# Mutating a minibinder against a nucleoid-associated protein

The target is a nucleoid-associated protein from Bacteria candidate phyla.

Target sequence: MFSKMKDLYNMQKQAKAMKKELQSTLVEAEVGGVLVTLNLEMNMVDLKIAPEALTAGVTALENNIKEAYQKARKKAEELAAVKMKDIMGGMGLPGM

Starting binder: DVDELPAEFRRTEGGDAGDEALQIIRIFSRMKEMLYREKAREMRENGDSEESREEREELDEIIEILDHLLRLMLRIYRNNMND

Co-folded model of the target and the binder:
């Protein structure tokens, strides 16, 4: 009884911690003067465009924004998987 | 194949995001299955009591977070299959 209830409480605590970690950890990527910042849930939390990036024209700027997002997303995906594994390893889960 | 290598060895190395996501998907799916079993047991044994309903709601909250995390890990896995 106590062990089972303690396990459920710990699972809830860790699930909330995992979600909070994903929301609070940031990655960045820059392409053509466009800097994109994502959290690990792939939400964009900042977009900065250097004045020099505007000289490339609208199509090039749009492509640079897309590419910067794609690079940041790939970084975020890699780090999210590692962070989740690290948090779960700290939980002392049985070898799966 | 994860079965061919010691799980601890693969977990301690930096790896492809798809491989890491797959390992996590397996763990989260097992945890979710455990929670569904506990929810069903709690309803079966203690039914409509306010305490039982509150416990089942707490289980639902954990399941919802795991579903959110699973959807994210599945997206990562799929994105890393297609290069």
């Amino acid at each position: 009884m106590f062990s089972k209830m303690k396990d459920l409480y710990n699972m809830q605590k860790q699930a909330k911690a995992m979600k909070k970690e994903l929301q609070s950890t940031l990655v960045e990527a820059e392409v053509g003067g466009v800097l994109v910042t994502l959290n690990l849930e792939m939400n964009m939390v900042d977009l900065k465009i250097a004045p020099e990036a505007l000289t490339a024209g609208v199509t090039a700027l749009e492509n640079n924004i897309k590419e910067a997002y794609q690079k940041a997303r790939k970084k975020a995906e890699e780090l999210a998987a590692v962070k989740m594994k690290d948090i779960m390893g700290g939980m002392g889960l049985p070898g799966m | 194949d994860v079965d061919e290598l010691p799980a601890e060895f693969r977990r301690t190395e930096g790896g492809d995001a798809g491989d890491e996501a797959l390992q996590i998907i397996r763990i989260f799916s097992r945890m979710k299955e455990m929670l569904y079993r506990e929810k069903a047991r709690e309803m079966r044994e203690n039914g409509d009591s306010e305490e039982s309903r509150e416990e089942r709601e707490e289980l639902d909250e954990i399941i919802e977070i795991l579903d959110h995390l699973l959807r994210l890990m599945l997206r990562i896995y799929r994105n890393n299959m297609n290069d």

All structures and binding effects here are computed, and would need experiments to confirm them.

## Round 1: R11->S and M81->K

Binder R11, in helix 1, and M81, in a loop, make no steady target contact. By the model's reckoning, the variant binds about as well as the running best, the starting design, which stays. Neither replacement engages the target either.

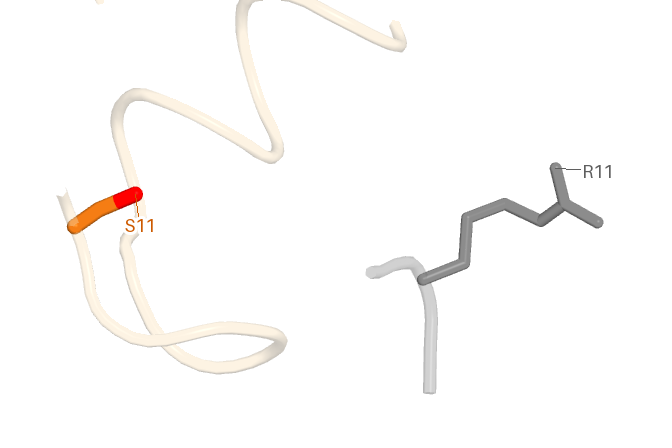
R11->S, with the old binder overlaid on the new pose and no target residue near enough to draw; close-ups show old side chains gray, new ones orange and target residues blue. Here and below, any dashes link polar atoms that lie close in one sampled model; the description keeps to bonds found in a majority of the models.

## Round 2: I76->H

Binder I76, in helix 3, packs against target M42 and E77. Predicted binding after I76->H is much weaker, and the mutation is dropped. The model cannot place this variant reliably, so its contacts are unknown. A polar ring is probably a poor substitute for an aliphatic side chain against methionine.

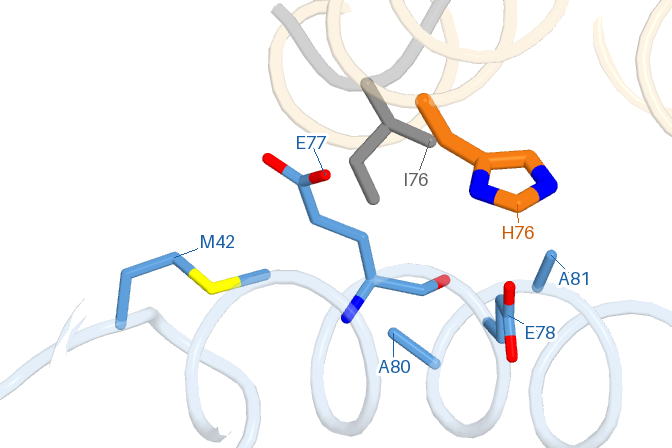
I76->H with target M42, E77, E78, A80 and A81.

## Round 3: E55->A and L59->A

In binder helix 3, E55 rests on target M5 and L59 on target L8. Following the two mutations, modelled binding is enhanced, and both are kept. The alanines only graze that patch, while binder L72 picks up target L22. Smaller side chains may let the helix settle more comfortably, though neither can be credited alone.

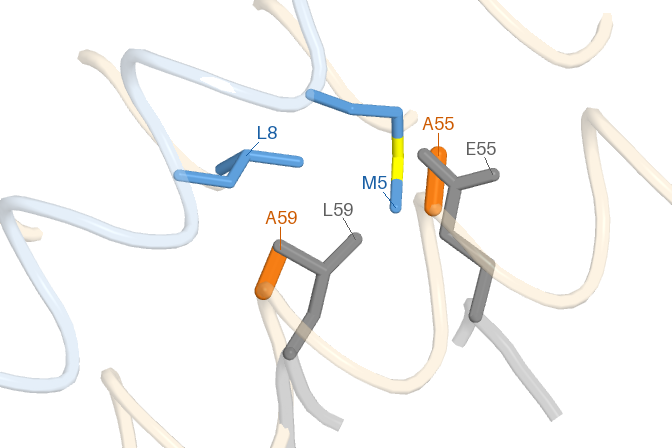
E55->A and L59->A with target M5 and L8.

## Round 4: E20->I

Binder E20, in helix 2, lies against target A81 and K85, and forms a salt bridge with that lysine in the starting design. Computed against the running best, E20->I is positive for binding and is carried forward. Isoleucine keeps both partners, although binder L72 loses target L22. The site seems to prefer a nonpolar group against the alanine and the lysine's aliphatic stem.

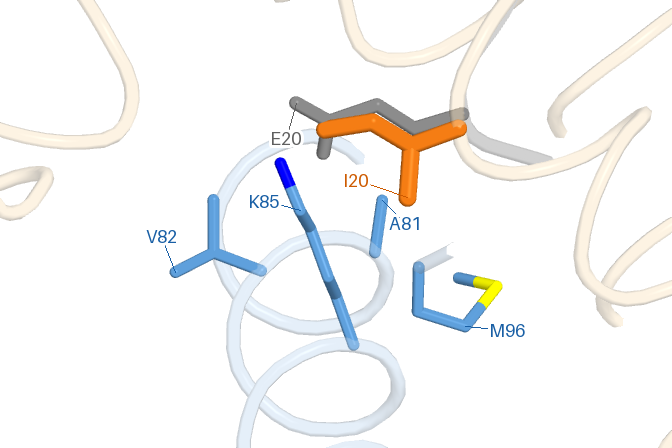
E20->I with target A81, V82, K85 and M96.

## Round 5: G14->D and M73->F

Binder G14 is a loop residue with no steady target contact; M73, in helix 3, touches target M84. With both mutations, binding is expected to increase, and this becomes the running best. D14 stays off the interface, while F73 spans target L22, A80 and M84. The ring filling that hydrophobic patch is the likelier cause, though it is not tested alone.

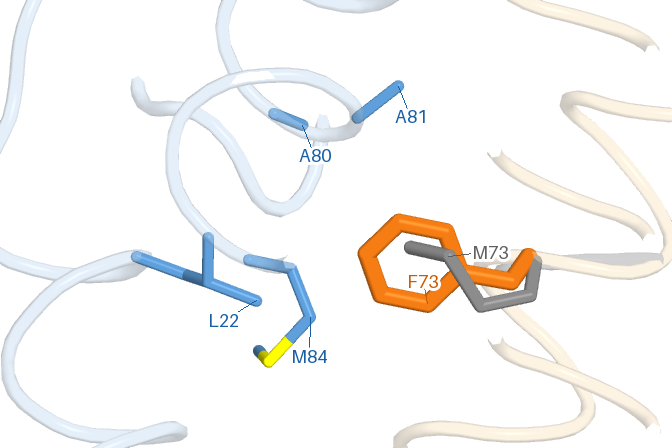
M73->F with target L22, A80, A81 and M84.

## Round 6: E4->Y and F28->Y

Binder E4, in a loop, has no steady partner; F28, in helix 2, sits against target M18, M84 and M88. The substitutions sharply reduce predicted affinity and are discarded. Y4 finds no partner, and Y28 retains only M88, although binder F73 gains target A81. I suspect the hydroxyl fits badly among methionines, which offer it poor hydrogen bonding.

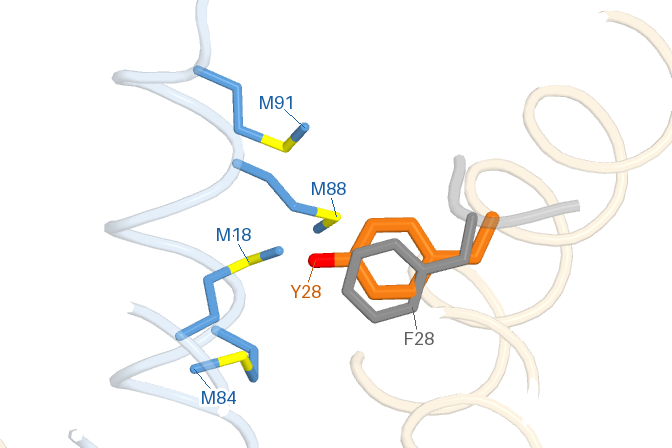
F28->Y with target M18, M84, M88 and M91.

## Round 7: L35->R and A55->R

Binder L35, in helix 2, contacts target M11, and A55 contacts target M5. The model rates this variant a far weaker binder than the running best, which stands. R35 touches target L8 and M11 and hydrogen-bonds to the L8 backbone, while R55 only brushes M5. Binder E38 loses its salt bridge to target K4, and binder E58 loses target L8. Long cations probably suit this greasy, lysine-flanked stretch poorly.

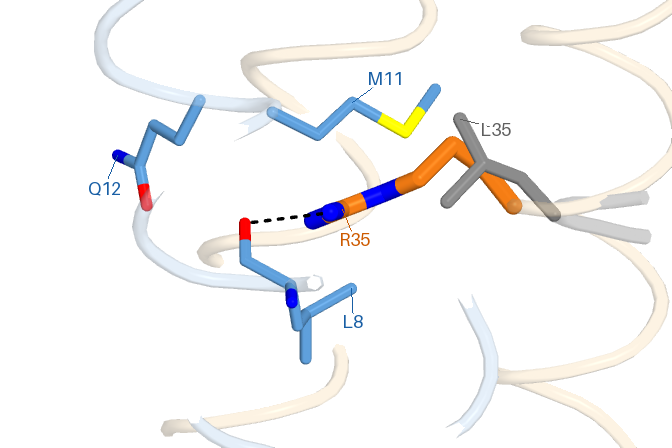
L35->R with target L8, M11 and Q12.

## Round 8: E51->P and L72->F

In binder helix 3, E51 has no steady target contact, and L72 lies on target E41 and M42. Computed binding after these mutations is much weaker, so neither is kept. P51 makes no contact. F72 adds target L22, L40 and A80, but binder F73 loses L22. The neighboring rings may compete for space, or proline may disturb the helix.

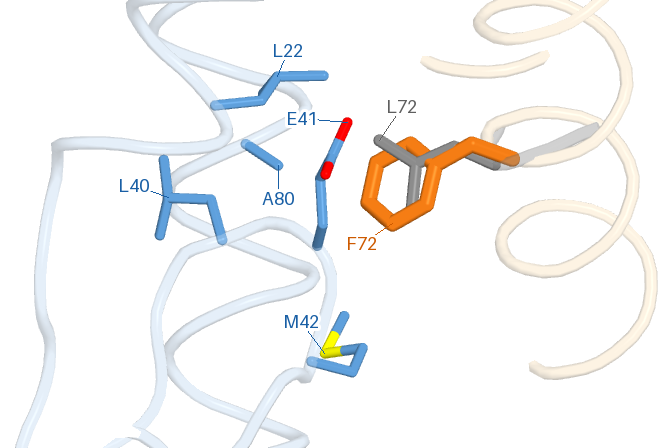
L72->F with target L22, L40, E41, M42 and A80.

## Round 9: L66->F

Binder L66, in helix 3, has no steady hold on the target. Following L66->F, predicted binding is essentially unaltered, and leucine stays. The ring reaches target M11 and A15, while binder E38 loses packing against target K4. The extra contact apparently buys little.

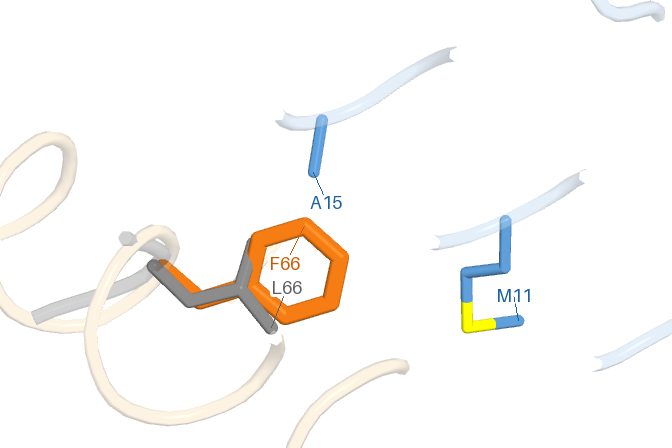
L66->F with target M11 and A15.

## Round 10: F9->Y, A17->E, L72->I and N80->Q

Binder F9, in helix 1, is off the interface. A17, in helix 2, touches target E78; in helix 3, L72 touches target E41 and M42, and N80 hydrogen-bonds to target E77. The computed outcome is flat for binding, so the running best stands. Y9, E17 and Q80 have no steady partners, and I72 keeps only E41. Binder L35, E38 and K39 gain target F2 as the interactions with target K4 disappear, so gains and losses may cancel.

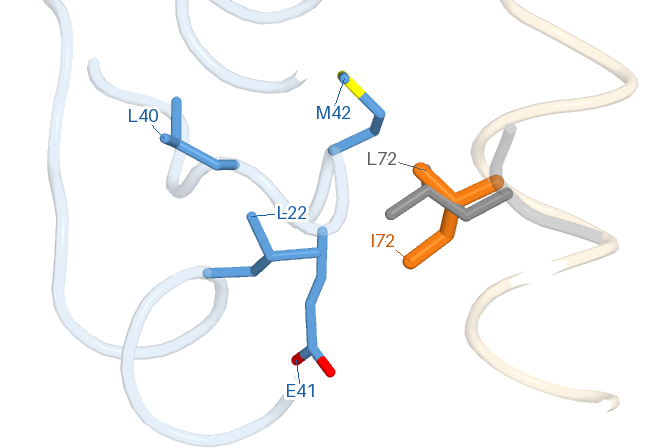
L72->I with target L22, L40, E41 and M42.

## Round 11: D3->E, F9->L, I27->V and F28->L

Binder D3, in a loop, and F9 lack steady target contacts. In helix 2, I27 touches target M88 and M96, and F28 touches target M18, M84 and M88. Binding is expected to increase relative to the running best, and all four mutations are kept.

E3 skims target L26, V27 and L79, and L9 stays clear. V27 adds target L93, while L28 keeps M18 and M88. Binder I24 gains target M96, E38 trades target K4 for F2, and E42 hydrogen-bonds to the target M1 backbone. Smaller hydrophobes may help both target ends settle, but no mutation is isolated.

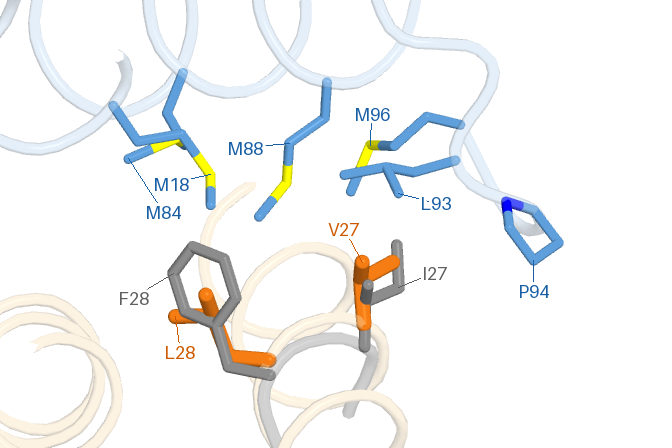
I27->V and F28->L with target M18, M84, M88, L93, P94 and M96.

## Round 12: E61->D and M81->K

Binder E61, in helix 3, now only grazes target Q12, and M81 has no steady partner. The substitutions are roughly neutral for predicted affinity and are not kept. D61 is just as marginal and K81 makes no contact, so the interface has little reason to change.

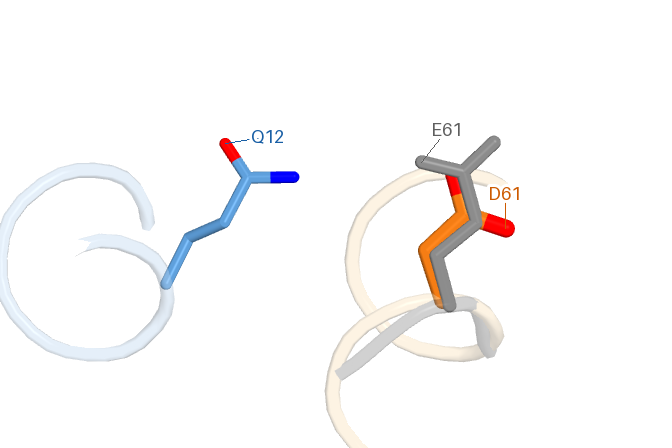
E61->D with target Q12.

## Round 13: P6->M and L66->F

Binder P6, in a loop, is off the interface, and L66 brushes target A15. In the model, this variant roughly matches the running best, which stays. M6 reaches target M88 and L93, and F66 again meets M11 and A15. Binder L9 and T12 also engage the target, but L5, I24 and V27 lose target E78, M96 and L93, respectively. This looks like an even exchange.

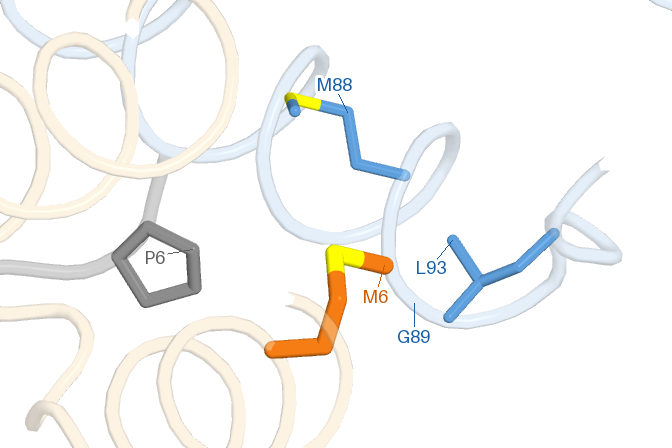
P6->M with target M88, G89 and L93, the old binder overlaid on the new pose.

## Round 14: R41->E, E51->Q, I62->L and N79->H

Binder R41, in helix 2, grazes target S3. In helix 3, E51 touches target M1, I62 touches target L8, M11 and Q12, and N79 hydrogen-bonds to target E77. Predicted binding after these mutations is weaker, and they are dropped.

Binder E41 has no steady partner, Q51 keeps M1, and H79 keeps its hydrogen bond and adds target R73. L62 loses L8, and binder I24, I65 and L69 lose target M96, K19 and M18, respectively. Looser packing may be responsible, but the blame cannot be assigned.

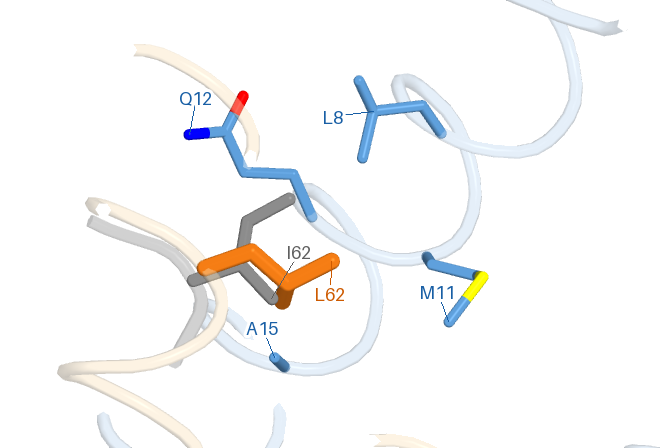
I62->L with target L8, M11, Q12 and A15.

## Round 15: E42->M and I62->M

Binder E42, in helix 2, packs against target M1 and F2 and hydrogen-bonds to their backbone; I62 touches target L8, M11 and Q12. Following these mutations, modelled binding is reduced, and neither is kept. M62 preserves its partners, but binder M42 only brushes L8. Binder E38 and A55 lose target F2, and E58 loses L8. Removing the carboxylate probably releases the target's N-terminus.

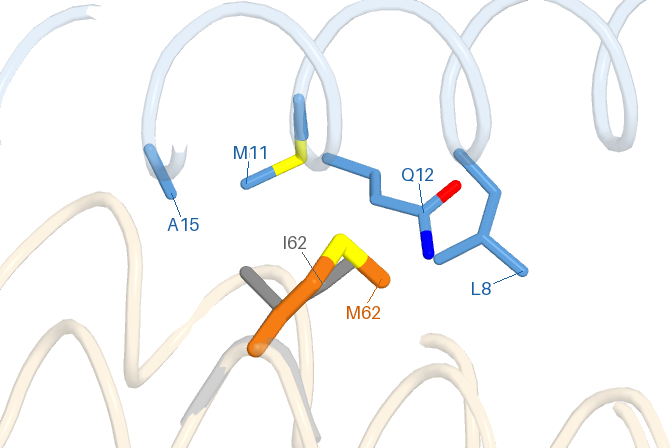
I62->M with target L8, M11, Q12 and A15.

## Round 16: T12->A and E58->V

Binder T12, in helix 1, has no steady partner; E58, in helix 3, touches target L8. Computed against the running best, the pair is flat for binding and is not kept. A12 stays clear, while V58 covers target L8, Y9 and Q12. Binder E61 gains a salt bridge to target K16 and L69 loses target K19, perhaps offsetting the gains.

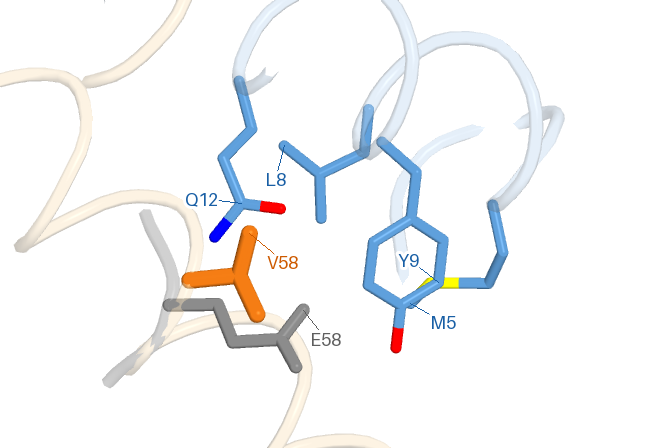
E58->V with target M5, L8, Y9 and Q12.

## The best design

The overall best comes from round 11 and is predicted to bind far better than the start, with a confidently modelled interface. It carries D3->E, F9->L, G14->D, E20->I, I27->V, F28->L, E55->A, L59->A and M73->F.

Final binder: DVEELPAELRRTEDGDAGDIALQIIRVLSRMKEMLYREKAREMRENGDSEESREAREEADEIIEILDHLLRLFLRIYRNNMND

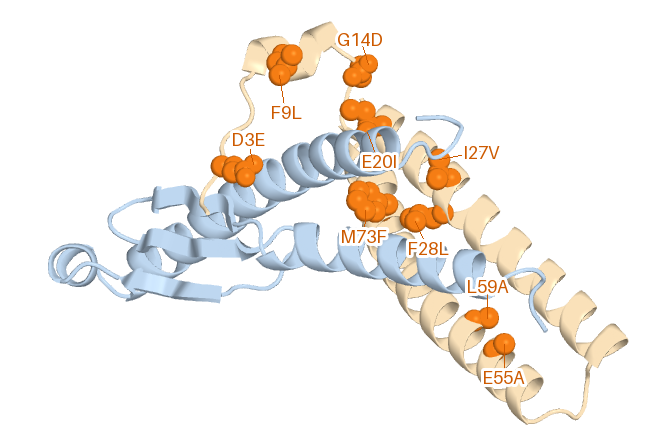
The whole final complex, with the target pale blue, the binder pale orange and side chains that differ from the start as orange spheres.

## What this target wants

The predictions favor nonpolar faces on binder helices 2 and 3 against the target's methionine-rich surface. Binder I20, I24, V27 and L28 cover target A81, M84, M88 and their neighbors; M31, L35 and I62 meet target M11; and L72, F73 and I76 cover target L22, M42 and A80. Isoleucine at binder position 20 and retaining it at 76 have the most direct support. An aromatic ring at 73 and small side chains at 55 and 59 belong to favored combinations.

Polar anchors sit at the edges: binder E42 on the target's N-terminal backbone, H68 on target E41, and N79 and N80 on target E77.

The predictions disfavor histidine at binder position 76. They also disfavor combinations containing tyrosine at 28, arginines at 35 and 55, proline at 51 with phenylalanine at 72, or replacements of E42 or I62. Extra contacts alone, as at 58 and 66, bring no predicted gain.